Scientist: The surface this antibody Fv covers on a bacterial DUF2442 domain-containing protein is mostly loops, with some helix, and mixes acidic side chains with prolines and aromatic rings.

The target is: MLHVTFASHLGGHRLHLCFNDGTAGDIDLATNLDGPIFEPLRNVEYFANFDLSGPTLEWPNGADFAPEYLRDLVLDSASVTHADG

The starting binder is: VH: EVQLQQSGPELVKPGASVKISCKASGYTFTRYNMNWVKQSHGKSLEWIGDIFPGVGVTSYNQKFKARATLTVDKSSSTAYMELRSLTSEDSAVYYCVKALRPSSPRRGLDVWGTGTTVTVSS VL: DIVMTQSPASLAVSLGQRATISCRASKSLKRFDRDVLHWYQQKPGQPPKLLIYLASNLKSGVPVRFSGSGSGTDFTLNIHPVEEEDVATYYCQHNLQLPPTFGSGTKLEIK

Here is the predicted structure of the unmutated complex.
């Protein structure tokens, strides 16, 4: 089962993530916060208050992301960063 | 020791408002959701809403959203619930409840306050 | 809203025997690898107290004679052996989605 093993807040809506499959990298979630449950996450102070006691990130209001979705974002970000870099 | 001390019993008339306080001690107040739960007739439990005190972000049960307001005073580690337009159906015991896990709602309702009895009489 | 149905509404159990309390949810409570279901004990005249979180995890300080099991929609609280101090009403609660809801409770008595 895929899960997030480590997360750290880099400022803004950026996170460094590590997964149990060895994937790791940085993402920026600023454009992925659409919908009522994610609205409070637009506040950076609130965004920084995530919990990682389970298989993925969750926030005080219960917002979370599937581990597979976050890994896809890490992989897409690495591709874009290296390609243009 | 974690403690949640609530304000005393309230006797109010229909149509009035009540504001219940919940003084927290023994933990980092800003890191844990503070929940409010209604218990009717010593049995039925209903979640009213919660607030994350560090930022003040709230969630409400739609049943109560029009009449309930949750707030905090971080400097005194005190949570408040105001309930407006009271009817006899609002007569109940109201609890503030600290979440078990910092920044997470999904690990249960850890420490329950002393309870505040509200009686709405005509 | 997710409806939580508890059974039985009350039960009487002899000291030292097993009490079994059932909780059924109107939809699966599984989120990723977890069942977001909690159990509470409320002794007469007291606030509720958290016993078990995420279906089977015993809260610190709760005696090991309490255990939780089940998955998806069907959950069980077991008390074995039952002691006099266990006279209380027991509630299940989900927190999968808003609003979290509670079961109607099961009152345990000693016969």

Colleague: Every structure and outcome here is a prediction, with no measurement behind it. Binder residues carry HC or LC, for heavy or light chain, and unlabelled residues are the target's. Numbering runs sequentially along each chain.

Scientist: HC Ser103 hydrogen-bonds to the Asn49 backbone and touches Pro60, while HC Ser104 touches Asp51 and hydrogen-bonds to Glu58. True or false: HC Ser103His with HC Ser104Lys changes binding very little.

Colleague: False; predicted binding deteriorates sharply, so the starting design remains the incumbent, our best so far. No reliable binding arrangement emerges. Larger side chains may not fit where these serines sit.

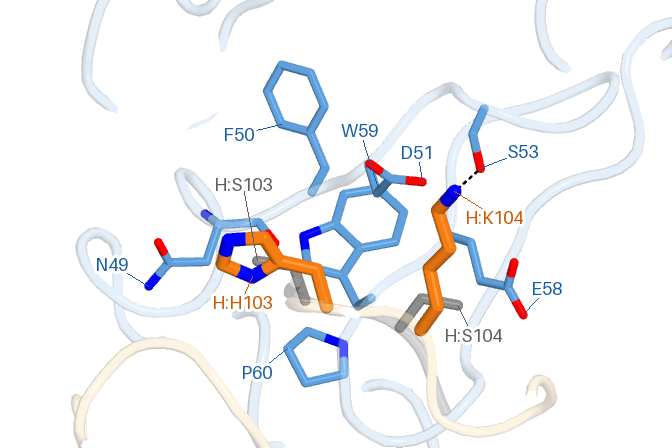
HC Ser103His and HC Ser104Lys near Asn49, Asp51, Glu58 and Pro60, with old side chains gray, new ones orange and target residues blue. These views use one predicted model apiece and draw its polar contacts as dashes; the text goes by what most predictions agree on, which may be fewer bonds.

Scientist: HC Pro102 grazes Asp51, and LC Gln97 has no lasting target contact. Is binding impaired by HC Pro102Ala with LC Gln97Glu?

Colleague: Not at all; it's predicted to improve, and both changes carry forward. The alanine still grazes Asp51 and the glutamate finds no steady partner, so contacts don't explain the gain.

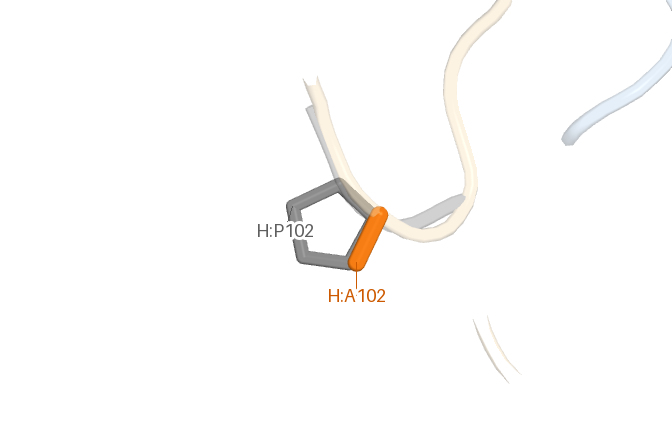
HC Pro102Ala, with no target residue near enough to draw.

Scientist: HC Ser104 bonds to Glu58, and LC Phe32 lies against Pro55, Thr56, Asp64, Ala66 and Pro67. Would HC Ser104Ile with LC Phe32Arg compromise the hold?

Colleague: Yes, severely in the prediction, which cannot place this variant with confidence. Isoleucine lacks the bonding hydroxyl, and arginine probably suits that largely nonpolar patch poorly. Either could be responsible.

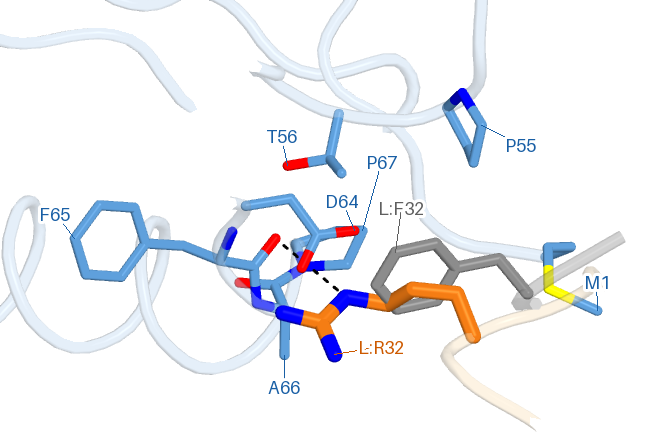
LC Phe32Arg beside Pro55, Thr56, Asp64, Ala66 and Pro67.

Scientist: HC Arg107 hydrogen-bonds to Ser53, while LC Asn95 makes no steady contact. Rank HC Arg107His with LC Asn95Ser against the incumbent.

Colleague: The variant is predicted to bind more strongly and becomes the incumbent. Histidine keeps the Ser53 bond, and the new serine stays unengaged. LC Arg31 gains a salt bridge to Glu58, while LC Phe32 loses Asp64 and Ala66. That bridge may help, but neither change can be credited alone.

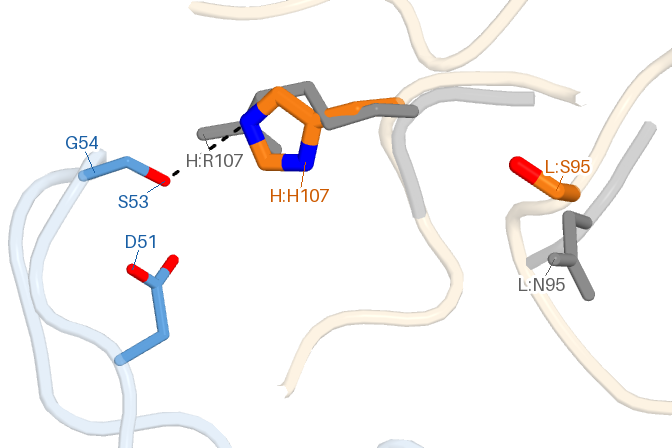
HC Arg107His and LC Asn95Ser, shown with Asp51, Ser53 and Gly54.

Scientist: HC Met34 has no stable target contact, and HC Val55 rests against Glu45 and Tyr46. True or false: HC Met34Ile with HC Val55Thr makes a weaker binder.

Colleague: True, much weaker as modelled. Threonine keeps the same neighbours and isoleucine adds none, but the bridge from LC Arg31 to Glu58 goes. A hydroxyl may be unwelcome against Tyr46, or isoleucine may disturb the loop's support; the contacts hardly explain so large a drop.

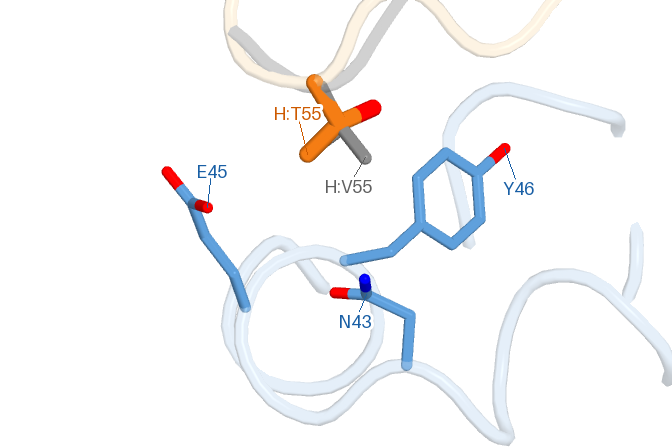
HC Val55Thr near Asn43, Glu45 and Tyr46.

Scientist: HC Phe52 sits against Tyr46, Asn49 and Pro60. HC Arg106 forms a salt bridge with Glu58 and bonds to the Gly62 backbone. What affinity change is expected from HC Phe52Tyr with HC Arg106Val?

Colleague: A large predicted decrease. Tyrosine keeps the ring's contacts and adds a hydrogen bond to Asn49, but valine merely touches Glu58, which also loses its bridge to LC Arg31. The lost charge pairing probably outweighs the new bond.

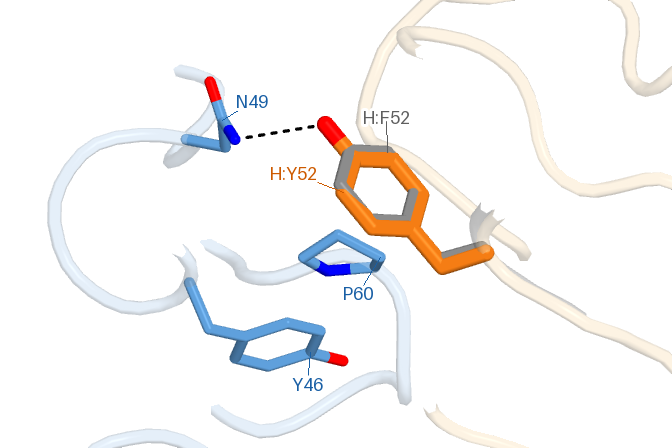
HC Phe52Tyr among Tyr46, Asn49 and Pro60.

Scientist: HC Ser104 touches Asp51 and bonds to Glu58, and HC His107 bonds to Ser53. True or false: HC Ser104Thr with HC His107Gly makes little difference.

Colleague: False; computed binding deteriorates. Threonine keeps the Glu58 bond but leaves Asp51. Glycine lets go of Ser53, whose backbone also loses a bond from LC Arg34. Releasing Ser53 plausibly contributes.

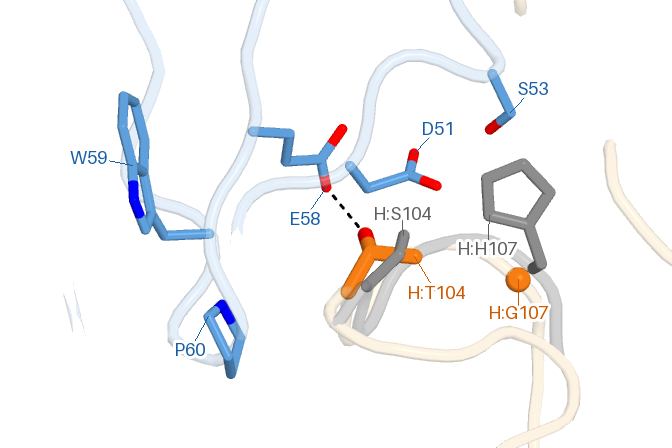
HC Ser104Thr and HC His107Gly near Asp51, Ser53 and Glu58.

Scientist: HC Phe52 and HC Val55 both lean on Tyr46. Is binding impaired by HC Phe52Gly with HC Val55Ile?

Colleague: Yes, heavily in the prediction, and no dependable complex emerges. Removing the ring probably leaves a gap that a slightly larger neighbour cannot fill.

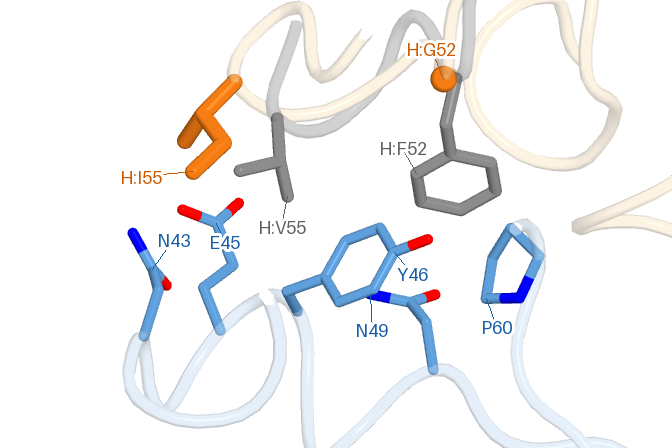
HC Phe52Gly and HC Val55Ile laid onto the incumbent's pose, near Glu45, Tyr46, Asn49 and Pro60.

Scientist: HC Arg101 pairs with Asp51 and touches Ser53. HC Ser103 bonds to the Asn49 backbone beside Phe50 and Pro60. Would HC Arg101Phe with HC Ser103Val compromise the hold?

Colleague: Yes, it's expected to loosen. Phenylalanine only brushes Ser53, while valine contacts Phe50, Asp51, Trp59 and Pro60. The added packing apparently cannot repay the lost salt bridge and hydrogen bond.

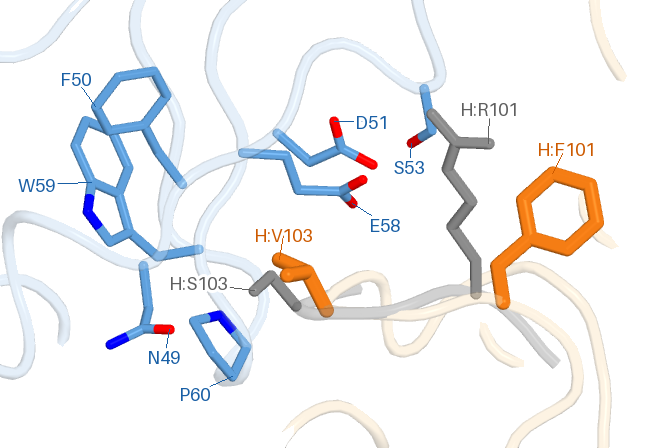
HC Arg101Phe and HC Ser103Val near Asn49, Phe50, Asp51, Trp59 and Pro60.

Scientist: HC Phe52 covers Tyr46, Asn49 and Pro60, and HC Gly54 just reaches Glu45. Which binds more strongly, the incumbent or HC Phe52Ile with HC Gly54Ala?

Colleague: The incumbent, by a wide predicted margin. The variant's placement is uncertain. A branched side chain may be a poor substitute for the flat ring, or the loop may need glycine's flexibility.

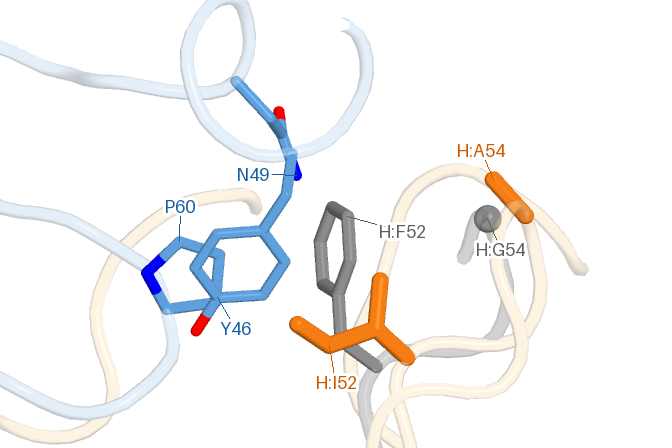
HC Phe52Ile and HC Gly54Ala with Tyr46, Asn49 and Pro60.

Scientist: HC Asn33 hydrogen-bonds to the Pro60 backbone, and HC Val57 touches Pro40 and Tyr46. True or false: HC Asn33Ala with HC Val57Phe weakens binding.

Colleague: True; it's predicted to be far weaker. Alanine loses Pro60, while phenylalanine keeps valine's partners and adds Asn43. The missing backbone bond is a likely cause, though the added bulk could also matter.

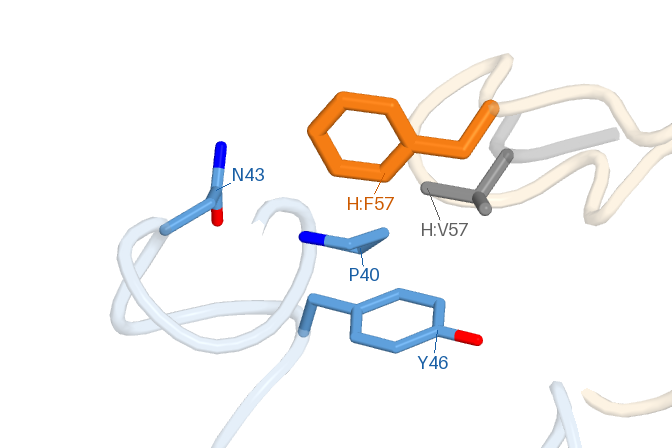
HC Val57Phe near Pro40, Asn43 and Tyr46.

Scientist: LC Asp33 skims Met1 and Pro55, and LC Leu98 has no regular partner. What affinity change is expected from LC Asp33Glu with LC Leu98Ile?

Colleague: A predicted increase, making this the incumbent. Glutamate settles against Met1, perhaps through its longer reach, and isoleucine brushes Asn61. LC Phe32 picks up Asp64 and Phe65, although LC Arg31 loses its Glu58 bridge and LC Arg34 its Ser53 bond. Better packing may explain the pair's gain.

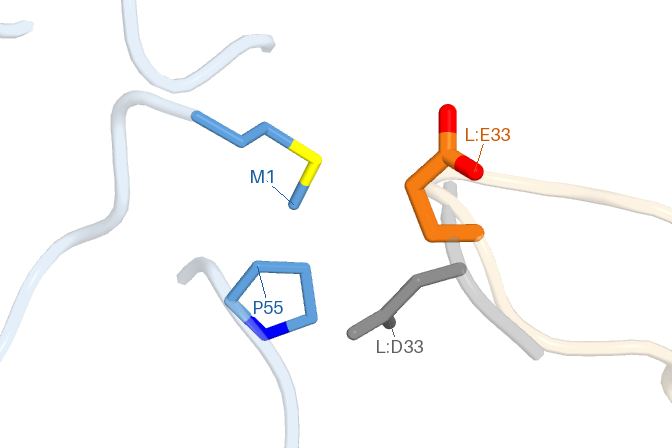
LC Asp33Glu beside Met1 and Pro55.

Scientist: HC Arg101 still pairs with Asp51, and HC Ser103 bonds to Asn49. True or false: HC Arg101Asn with HC Ser103Phe barely alters binding.

Colleague: False; modelled binding falls steeply. Asparagine bonds to Ser53, while HC His107 loses its bond there. Phenylalanine meets Asn49, Phe50 and Asp51. Again the salt bridge and backbone bond vanish together, which probably costs more than the new contacts supply.

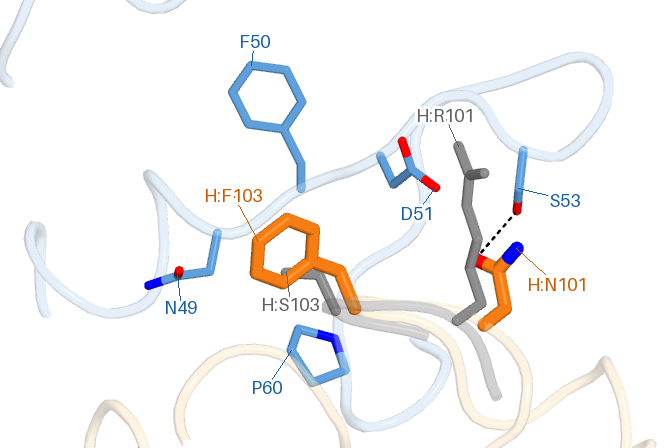
HC Arg101Asn and HC Ser103Phe near Asn49, Phe50, Asp51 and Ser53.

Scientist: HC Ser59 grazes Asn61, while LC Arg34 touches Gly54 and forms a salt bridge with Glu58. Is binding impaired by HC Ser59Arg with LC Arg34Asn?

Colleague: Yes, it's predicted to weaken. The new arginine bonds to the Asn61 backbone, but asparagine disengages and HC Ser104 loses packing. LC Arg31 regains its Glu58 bridge, apparently without making up the loss.

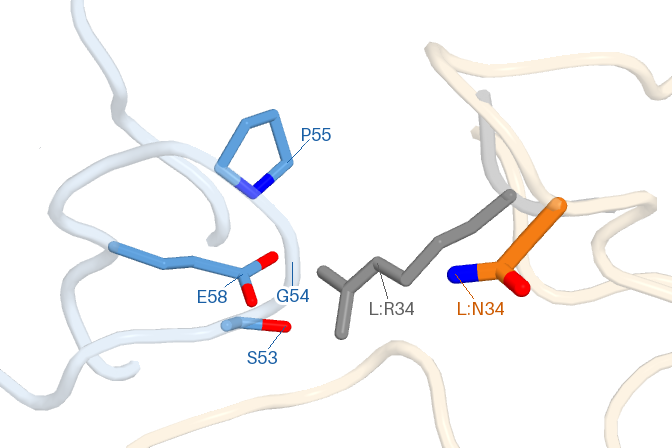
LC Arg34Asn near Ser53, Gly54, Pro55 and Glu58.

Scientist: HC Arg31 lightly meets Asn49. HC Arg106 pairs with Glu58 and Asp64 and bonds to the Gly62 backbone. Would HC Arg31Ser with HC Arg106Glu compromise the hold?

Colleague: Yes, the expected loss is large, with no trustworthy bound arrangement. Glutamate would face acidic side chains, so repulsion is a likely reason.

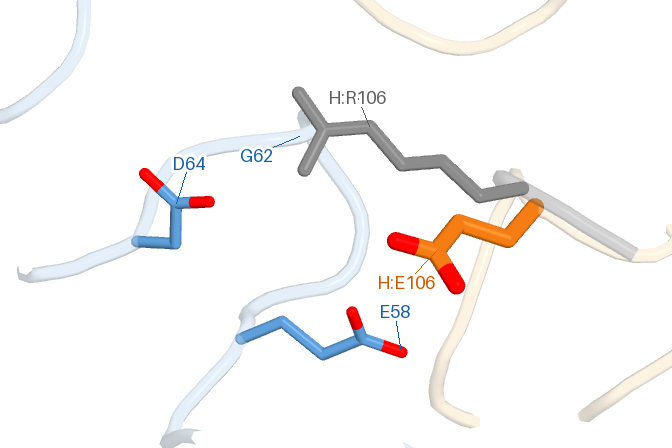
HC Arg106Glu with Glu58, Gly62 and Asp64.

Scientist: Which design comes out best overall?

Colleague: The one carrying HC Pro102Ala, HC Arg107His, LC Asp33Glu, LC Asn95Ser, LC Gln97Glu and LC Leu98Ile. It's predicted to bind far better than the start, with a confidently modelled interface.

Its sequence is: VH: EVQLQQSGPELVKPGASVKISCKASGYTFTRYNMNWVKQSHGKSLEWIGDIFPGVGVTSYNQKFKARATLTVDKSSSTAYMELRSLTSEDSAVYYCVKALRASSPRHGLDVWGTGTTVTVSS VL: DIVMTQSPASLAVSLGQRATISCRASKSLKRFERDVLHWYQQKPGQPPKLLIYLASNLKSGVPVRFSGSGSGTDFTLNIHPVEEEDVATYYCQHSLEIPPTFGSGTKLEIK

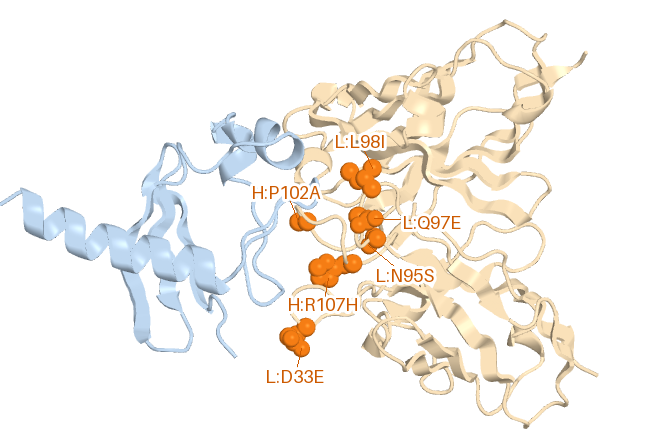
The whole final complex, with the target pale blue, the binder pale orange and side chains that differ from the start as orange spheres.

Scientist: So what does this target want from a binder?

Colleague: The predictions favor positive charge facing its acids: HC Arg101 at Asp51, and HC Arg106, LC Arg31 and LC Arg34 around Glu58 and Asp64. They favor small hydrogen-bonding side chains at HC Asn33, HC Ser103 and HC Ser104, and a partner for Ser53 such as HC His107. Aromatic rings suit HC Phe52 against Tyr46 and Pro60, and LC Phe32 against Pro55 and Pro67, with compact, nonpolar HC Val55 and HC Val57 beside Tyr46.

Because the changes come in pairs, each position's role is an inference. The predicted gains come from changes at the margins or ones that keep an existing bond. The things to avoid appear to be enlarging those serines, removing the rings, trading hydrogen bonds for bulk, and neutralizing or reversing the charges that face the acids.